# A helical minibinder against Cetobacterium GlgD

This site on the Cetobacterium glucose-1-phosphate adenylyltransferase subunit GlgD poses a problem of mixed chemistry. Aromatic and aliphatic side chains on its helices lie among acids, bases and polar loops. A binder has to cover the nonpolar surface without stranding charged groups that would otherwise be in water.

Target sequence: MLTNYIGIISSFESRSLLKTLTLHRGISTVPIAGKYRAIDFPLSYMINAGIKTINVLTNKSCRSLRTHLDVSKSWGLNRKSGGLVIHNDDLPTDAELLMANFNDLWQSHEDMVVIAPTYMICNINLKKAMEFHELSDADVTVIYKNISEPSDAFIGCDILDFNERNILTRVCDNFSPKKNINISTEVFLIKKDLLFSLLLSRPNREIALKDIIYRSKNNLNIKGFEHKEYLSCLNSLGNYFKTNMDMIKTTNLKEVFFNENRPIFSKIKDSIPTHYLNGADVKNAIISNECSIKGKVTNSVLSRYVTIEAGAEVENCIILQSCTIKSGAVLKNTIVDKEVIVEEGKSEGHFAYPLVIQKNM

Starting 85-residue minibinder: DDDDDDIKYFLDQMLSMLDFMAKKLEKKGDDSSSGKKLKMMISKIEKMIKKMKKKPKKNKKKFKKLQKLFLKLVKLFFKYMKKNN

Folding the sequences together gives this model.
Amino acid sequence: MLTNYIGIISSFESRSLLKTLTLHRGISTVPIAGKYRAIDFPLSYMINAGIKTINVLTNKSCRSLRTHLDVSKSWGLNRKSGGLVIHNDDLPTDAELLMANFNDLWQSHEDMVVIAPTYMICNINLKKAMEFHELSDADVTVIYKNISEPSDAFIGCDILDFNERNILTRVCDNFSPKKNINISTEVFLIKKDLLFSLLLSRPNREIALKDIIYRSKNNLNIKGFEHKEYLSCLNSLGNYFKTNMDMIKTTNLKEVFFNENRPIFSKIKDSIPTHYLNGADVKNAIISNECSIKGKVTNSVLSRYVTIEAGAEVENCIILQSCTIKSGAVLKNTIVDKEVIVEEGKSEGHFAYPLVIQKNM
Amino acid sequence: DDDDDDIKYFLDQMLSMLDFMAKKLEKKGDDSSSGKKLKMMISKIEKMIKKMKKKPKKNKKKFKKLQKLFLKLVKLFFKYMKKNN
């Protein structure tokens, strides 16, 4: 089904809070739940809403992003009249990058735009949000989640205050855990001509796209649409770790990834099933294809091509692609970045926060 | 003074967009009244931008008036290209 919306995914690197995990990859390509990447979420919920044309804005090396997206068949975007376009340039903001490439958005036949970030992990029902926007008198719809209990999971996110008419009145930074706050997903629905009007009227070159839109609350009606399902933000290594661990729970996995009406896609590869060999002991774990398991894996997330040798123990870990955990190694509360060999008999772990092991460490 | 640098940048960006619009209109070869009106607005705004760049003193009031006129042109061009696509 065709929709009158074009997608913009902002993969602007303003969130280096993942430390060494984003040293050689952008946030958009950080692994989630084994085989997925952060960008798979906005790509999927845009495609599920019938969006045919998506522009990705990125200011970092995009080699891993381009490799991840090369199999456009799995995304349903390899069409003559639409597709996936990546704009990559070293500009100060996503707004500047968008304007440097304005012709693609300008020339499209769609009248409406959806804007989404890559670091908000959620499965938005965009069809419902589009219906809400079309039936309301809103100039802009912003998607948010109400967080009832204090949590540090959303520190650094935008808090949205709405009046009794559901009109945005205030935006502020979330500096500390608070009760009953509305966290912006940074997903916006807006008419294309209105978006250009805002961009062309921006106060300076340093303002980000989301803040250009928020600033318009003084002259325009911005209304909220509530996302009630799972939301997390990749704003720290702790939250990255927690996000992956949340997906081990079958209810979260089904709600987010295997939603029957709104599945999350990733690139499709021919793959050999994981081999569970004599001595394997796997409990409460996500195990991707192409793994070889002879040891103990508990409460962990394994990417593809991971080898767990006999006598190795892995508990509360995220093991990224192509890692080998040698015999007798014991890992707890650890993120092992891609292509790492954890030596025989090594013991690693932290009790208070996840340890990150990278190649040559 | 950061405002002066930003105004110069935005004026250059407007010129780039005017060039894009002019080339698109030229390729279509549209001699209709609406096509001619757009070409006249582009030329007028281009002259206003060039005059503003020659004056070293910033004039935020004149720049805001120019922005409004430019936004009007962009909206008209957007509608024109949609109809003729």

All structures and outcomes here come from model predictions, not from experiments.

The binder meets the site with helices 1 and 3. Each variant is built on the running best and compared with it. Residues belong to the binder unless marked as the target's.

## The helical face around target Trp106

Carrying p.Phe20Ile, p.Leu71Ile and p.Val74Ile, variant 1 is predicted to bind better than the starting design. On helix 1, Ile20 keeps the old ring's contacts with target Phe102 and Asn103 and trades target Gln107 for Trp106. On helix 3, Ile71 stays against target Ser197 but leaves Leu200, while the larger Ile74 still touches target Trp106 and Leu200. Met17 also reaches target Phe196, and Lys24 meets target Gln107. The nonpolar surfaces may fit more closely, though no single mutation can take the credit. This becomes the running best.

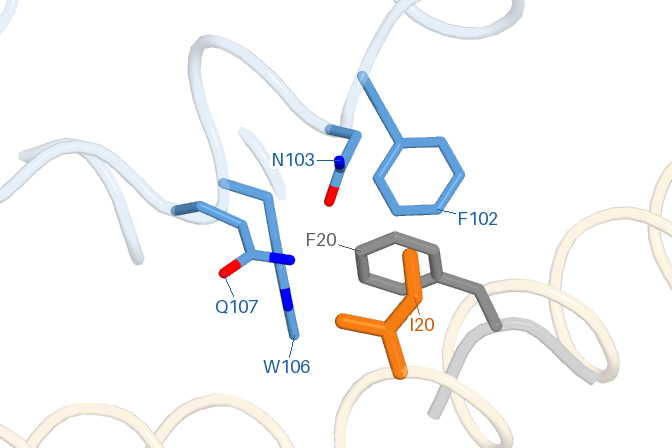
Close-up of p.Phe20Ile beside target Phe102, Asn103, Trp106 and Gln107, with the old side chain gray, the new one orange and target residues blue. Dashes in these pictures mark polar contacts in a single prediction; the discussion ignores those that don't recur across predictions.

In variant 2, p.Asp6Glu, p.Met17Leu and p.Phe77Leu leave predicted binding about the same. The longer Glu6 adds a salt bridge and a backbone hydrogen bond to target Arg205, and Leu77 still touches target Trp106. However, Leu17 keeps only target Phe102, giving up Trp106, Phe196 and Leu200, and Met21 and Ile74 also lose target Trp106. Polar gains may offset the thinner packing. The running best stands.

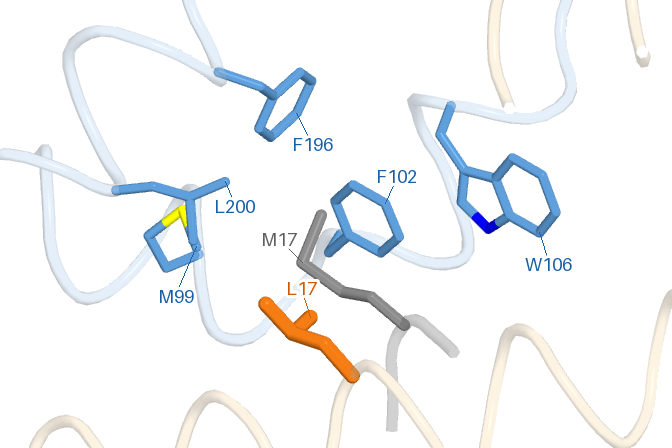
Close-up of p.Met17Leu with target Met99, Phe102, Trp106, Phe196 and Leu200.

## The polar rim and the length of helix 1

Variant 3 introduces p.Lys24Leu, p.Gln67Tyr and p.Lys82Arg, and its predicted hold on the target is far looser. It cannot be placed reliably, so only the old contacts offer clues: Lys24 lies against target Gln107, Gln67 hydrogen-bonds to the backbone of target Leu200, and Lys82 pairs with target Asp111. Arginine keeps the charge, but leucine is nonpolar and tyrosine may not reproduce the amide's bond. The mutations are dropped.

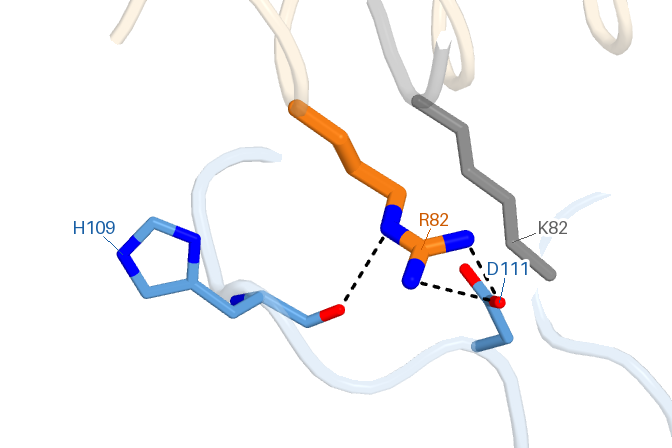
Close-up of p.Lys82Arg with target His109 and Asp111.

The expectation for variant 4 is that p.Tyr9Lys, p.Ile20Leu and p.Met21Leu greatly weaken binding. No dependable complex emerges. Tyr9 normally hydrogen-bonds to target Glu96 and rests against Arg205, which could repel a lysine. The leucines keep the nonpolar character of Ile20 and Met21 but change their shape beside target Trp106. Either change could matter, and none of the mutations is kept.

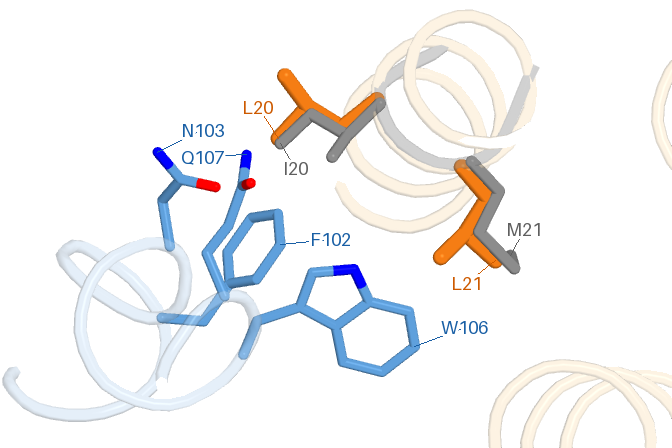
Close-up of p.Ile20Leu and p.Met21Leu, laid onto the earlier design's pose, with target Phe102, Asn103, Trp106 and Gln107.

## The target loop from Arg202 to Arg205, and helix 3

With p.Phe10Asp, p.Gln13Lys and p.Ile71Val, variant 5 is heavily impaired in predicted binding, and its position on the target is uncertain. Phe10 lies against target Arg202, Asn204 and Arg205, offering a flat surface that aspartate lacks. Gln13 touches target Met99 and hydrogen-bonds to Arg202, where lysine would bring a like charge. Valine shortens the side chain facing target Ser197. The variant is set aside.

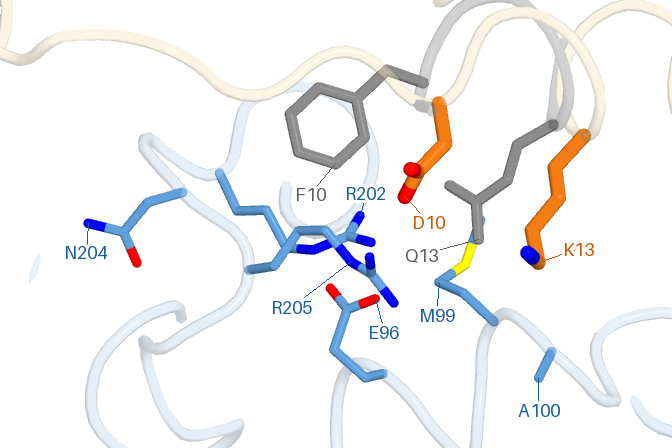
Close-up of p.Phe10Asp and p.Gln13Lys, laid onto the earlier design's pose, with target Met99, Arg202, Asn204 and Arg205.

In variant 6, p.Phe10Lys, p.Gln13Ile, p.Ile74Leu and p.Lys75Leu render the binder far less potent in the prediction. Again the pose is unresolved. Lys10 would put a positive charge near the target's arginines, and Ile13 cannot make the side-chain bond to target Arg202. Leu74 reshapes the contact with target Trp106 and Leu200, whereas the replaced Lys75 only grazes target Asp193 and Ser197. The running best is retained.

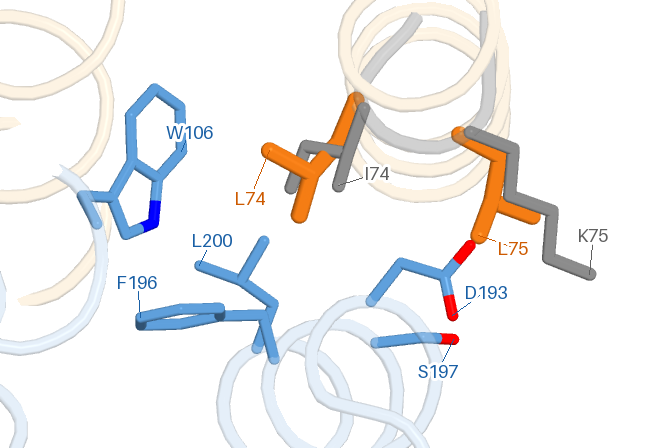
Close-up of p.Ile74Leu and p.Lys75Leu with target Trp106, Asp193, Phe196, Ser197 and Leu200.

Variant 7 makes the changes p.Phe10Tyr, p.Ile71Arg and p.Phe78Glu. Its modelled grip is much looser, with no trustworthy placement. Phe78 covers target Trp106, Lys192, Asp193 and Phe196, so glutamate would remove a broad nonpolar contact and bring an acid near another acid. That is a plausible cause, but the hydroxyl added at position 10 and the long cation facing target Ser197 cannot be excluded. Nothing carries forward.

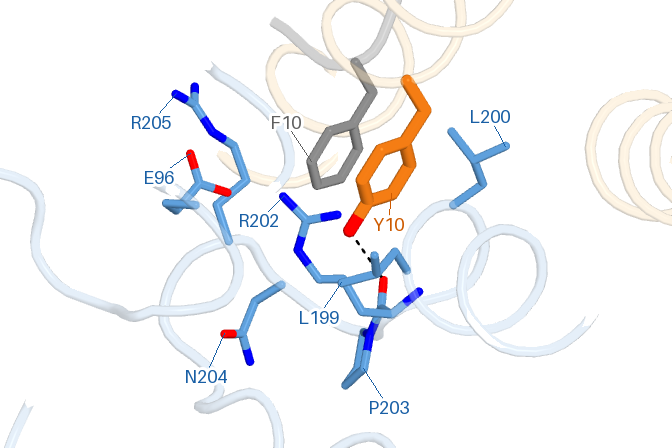
Close-up of p.Phe10Tyr with target Leu200, Arg202, Asn204 and Arg205.

## Backbone groups from target Ala100 to His109

For variant 8, the prediction is that p.Asp6Glu, p.Ser16Arg, p.Met81Lys and p.Asn85Arg greatly strengthen binding. Arg16 keeps serine's contact with target Phe102 and adds a hydrogen bond to the backbone of target Ala100. Met81 and Asn85 have no steady partners, but Lys81 bonds to the backbone of target Trp106 and Ser108, despite the nearby positive charge of target Lys192. Arg85, in the binder's tail, bonds to the backbone of target His109 and forms a salt bridge with target Asp111. Glu6, like Asp6, simply touches target Arg205.

Long basic side chains suit exposed carbonyl oxygens and acids, which probably explains the gain, although their shares cannot be separated. This is the new running best.

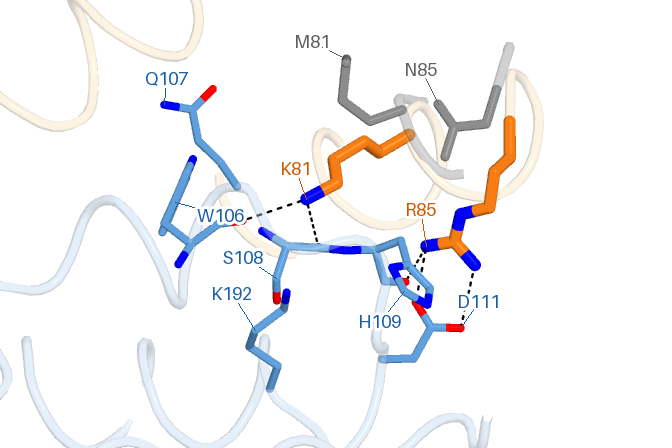
Close-up of p.Met81Lys and p.Asn85Arg with target Trp106, Ser108, His109, Asp111 and Lys192.

## Aromatic and nonpolar positions on both helices

Carrying p.Tyr9Glu, p.Phe10Tyr and p.Phe77Leu, variant 9 is predicted to bind far worse. Glu9 gains a salt bridge with target Arg205 but loses tyrosine's bond to target Glu96. Where Phe10 now touches only target Arg202, Tyr10 also reaches Asn204 and Arg205 and hydrogen-bonds to the loop's backbone. Meanwhile Leu77 and Met17 lose target Trp106, Met17 also leaves target Phe196, and Arg16 leaves target Phe102. The new polar contacts seem not to repay the lost packing. Leu77 also appears in the neutral variant 2, so it is not clearly to blame. The variant is discarded.

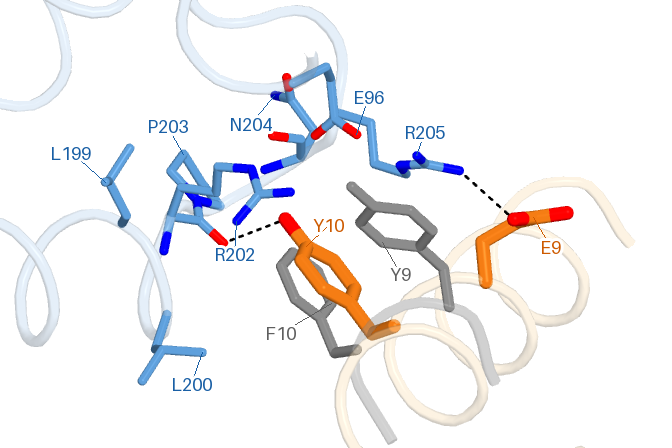
Close-up of p.Phe10Tyr and p.Tyr9Glu with target Glu96, Arg202, Asn204 and Arg205.

In variant 10, p.Phe10Trp, p.Arg16Ile, p.Met21Trp and p.Phe77Ile make the binder much less potent as modelled, leaving no credible pose. Ile16 cannot reproduce arginine's bond to the backbone of target Ala100. The tryptophans may crowd target Arg202 and Trp106, and Ile77 removes a ring from beside the latter. The running best stays.

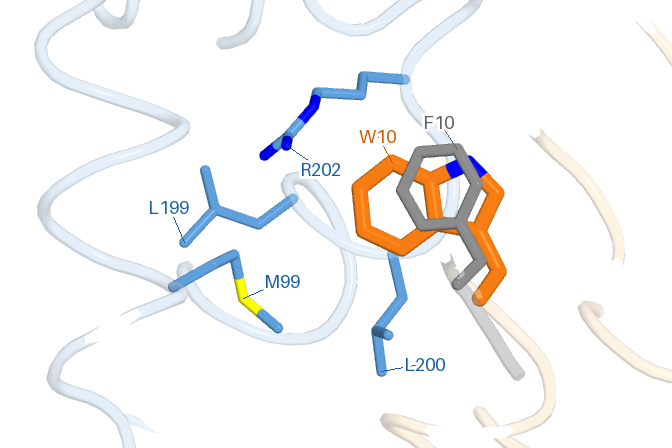
Close-up of p.Phe10Trp with target Met99, Leu199, Leu200 and Arg202.

The changes in variant 11 are p.Phe10Trp, p.Phe70Tyr, p.Phe77Tyr and p.Arg85Glu, and the computed hold is far looser. Its placement is doubtful. Glu85 would turn the salt bridge with target Asp111 into a repulsion. The tyrosines add hydroxyls beside target Leu200 and Trp106, and Trp10 again adds bulk at the loop. All are dropped.

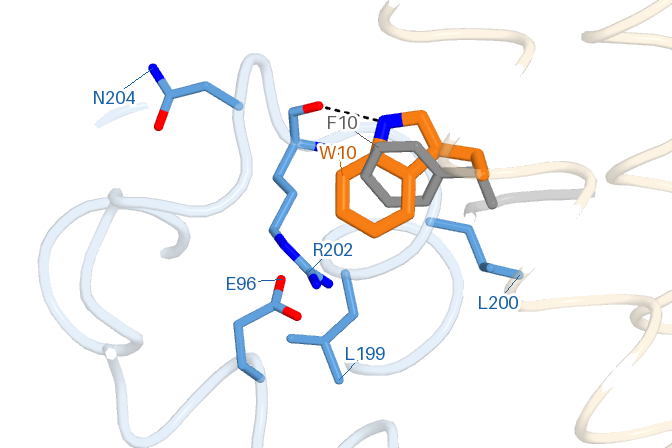
Close-up of p.Phe10Trp with target Glu96, Leu200, Arg202 and Asn204.

In variant 12, p.Tyr9Phe, p.Met17Glu and p.Ile71Ser are expected to weaken binding sharply. The prediction settles on no clear complex. Met17 sits among target Met99, Phe102, Trp106, Phe196 and Leu200, where burying a carboxylate should be costly. Phe9 also lacks the hydroxyl that bonds to target Glu96, and Ser71 offers less surface to target Ser197. The running best is unchanged.

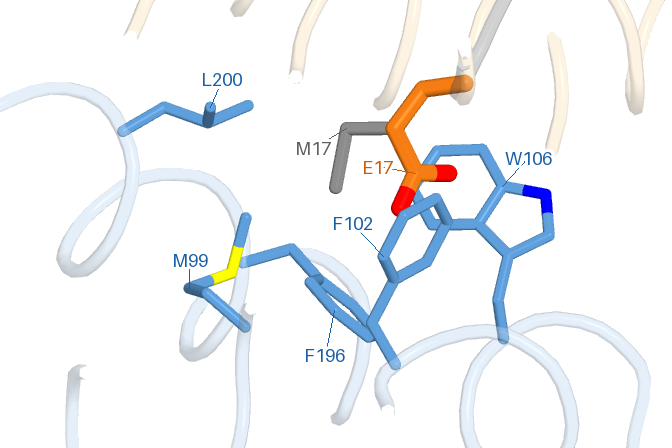
Close-up of p.Met17Glu, laid onto the earlier design's pose, with target Met99, Phe102, Trp106, Phe196 and Leu200.

## Helix 1 from the target loop to Trp106

Carrying p.Glu6Asn alone, variant 13 is improved in predicted binding. Glu6 touches target Arg205, whereas Asn6 lies against target Asn204 and hydrogen-bonds to the backbone of Pro203. Tyr9 also gains a bond to target Arg202. An amide can donate to a carbonyl as a carboxylate cannot, which may seat this end of the helix better. It becomes the running best.

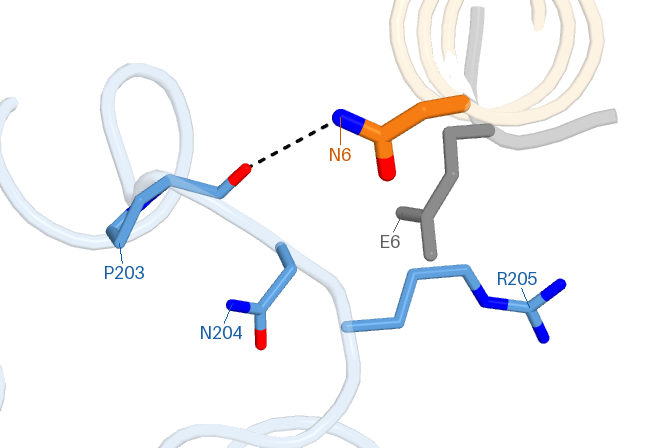
Close-up of p.Glu6Asn with target Pro203, Asn204 and Arg205.

In variant 14, p.Gln13Phe renders the binder far less potent in the prediction. The ring keeps glutamine's contact with target Met99 and adds target Phe102 and Leu200. Yet Arg16 loses a hydrogen bond to the backbone of target Met99, and Met17 loses contact with that residue. The ring may gain its own contacts by displacing its neighbours. Gln13 is kept.

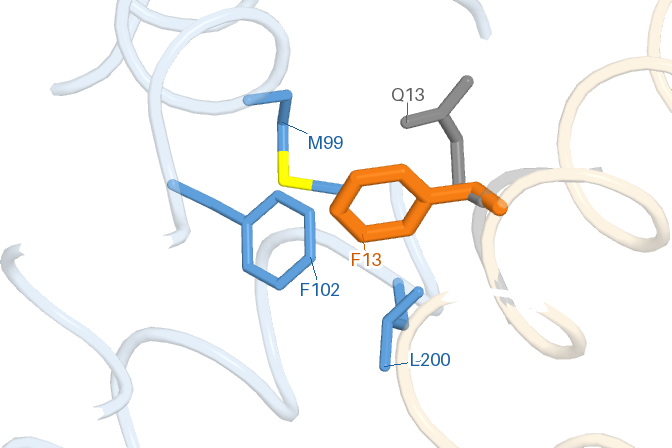
Close-up of p.Gln13Phe with target Met99, Phe102 and Leu200.

Variant 15 brings p.Asp1Ser, p.Met17Leu and p.Lys24Glu, and its predicted hold is tighter. Position 1 has no steady target contact before or after. Leu17 gives up target Met99 and Phe196 but retains Phe102, Trp106 and Leu200, more than it does in variant 2. Lys24 only brushes target Gln107, whereas Glu24 hydrogen-bonds to target Trp106, and Ile20 shifts from target Asn103 to Trp106. Closer engagement of that tryptophan may explain the gain, but no mutation is isolated. All three are kept.

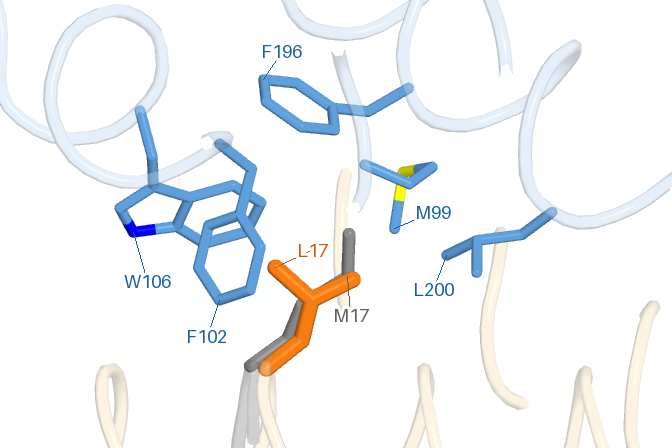
Close-up of p.Met17Leu with target Met99, Phe102, Trp106, Phe196 and Leu200.

## What the site asks of a binder

Variant 15 is the best design overall and also inherits mutations from variants 1, 8 and 13. It is predicted to bind far better than the start, with a confidently modelled interface.

Final sequence: SDDDDNIKYFLDQMLRLLDIMAKELEKKGDDSSSGKKLKMMISKIEKMIKKMKKKPKKNKKKFKKLQKLFIKLIKLFFKYKKKNR

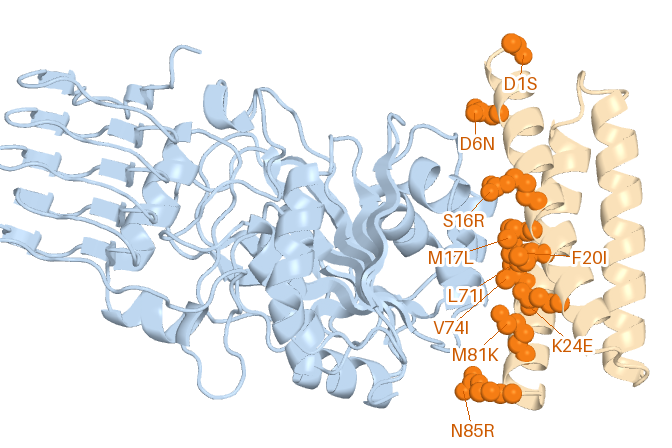
The whole final complex, with the target pale blue, the binder pale orange and side chains that differ from the start as orange spheres.

The predictions favor a nonpolar centre. Leu17, Ile20, Met21, Phe77 and Phe78 surround target Trp106, with Leu17 and Ile20 also covering target Phe102. Phe70 meets target Leu200, Ile71 meets target Ser197, and Ile74 ends up against target Asp193 and Phe196.

Around that centre, they favor polar side chains with specific partners. Arg16, Gln67 and Lys81 donate hydrogen bonds to the target's backbone, Glu24 bonds to target Trp106, and Lys82 and Arg85 pair with target Asp111. At the target's Arg202 to Arg205 loop, they favor a small amide at position 6 beside Tyr9 and Phe10. Every variant replacing either ring fares far worse, though always with other mutations present.

The clearest thing to avoid is a bulky ring in place of Gln13. On weaker evidence from combined mutations, the predictions also disfavor acids at nonpolar positions 17 and 78, an acid facing target Asp111, and added polar contacts that come at the expense of packing around target Trp106.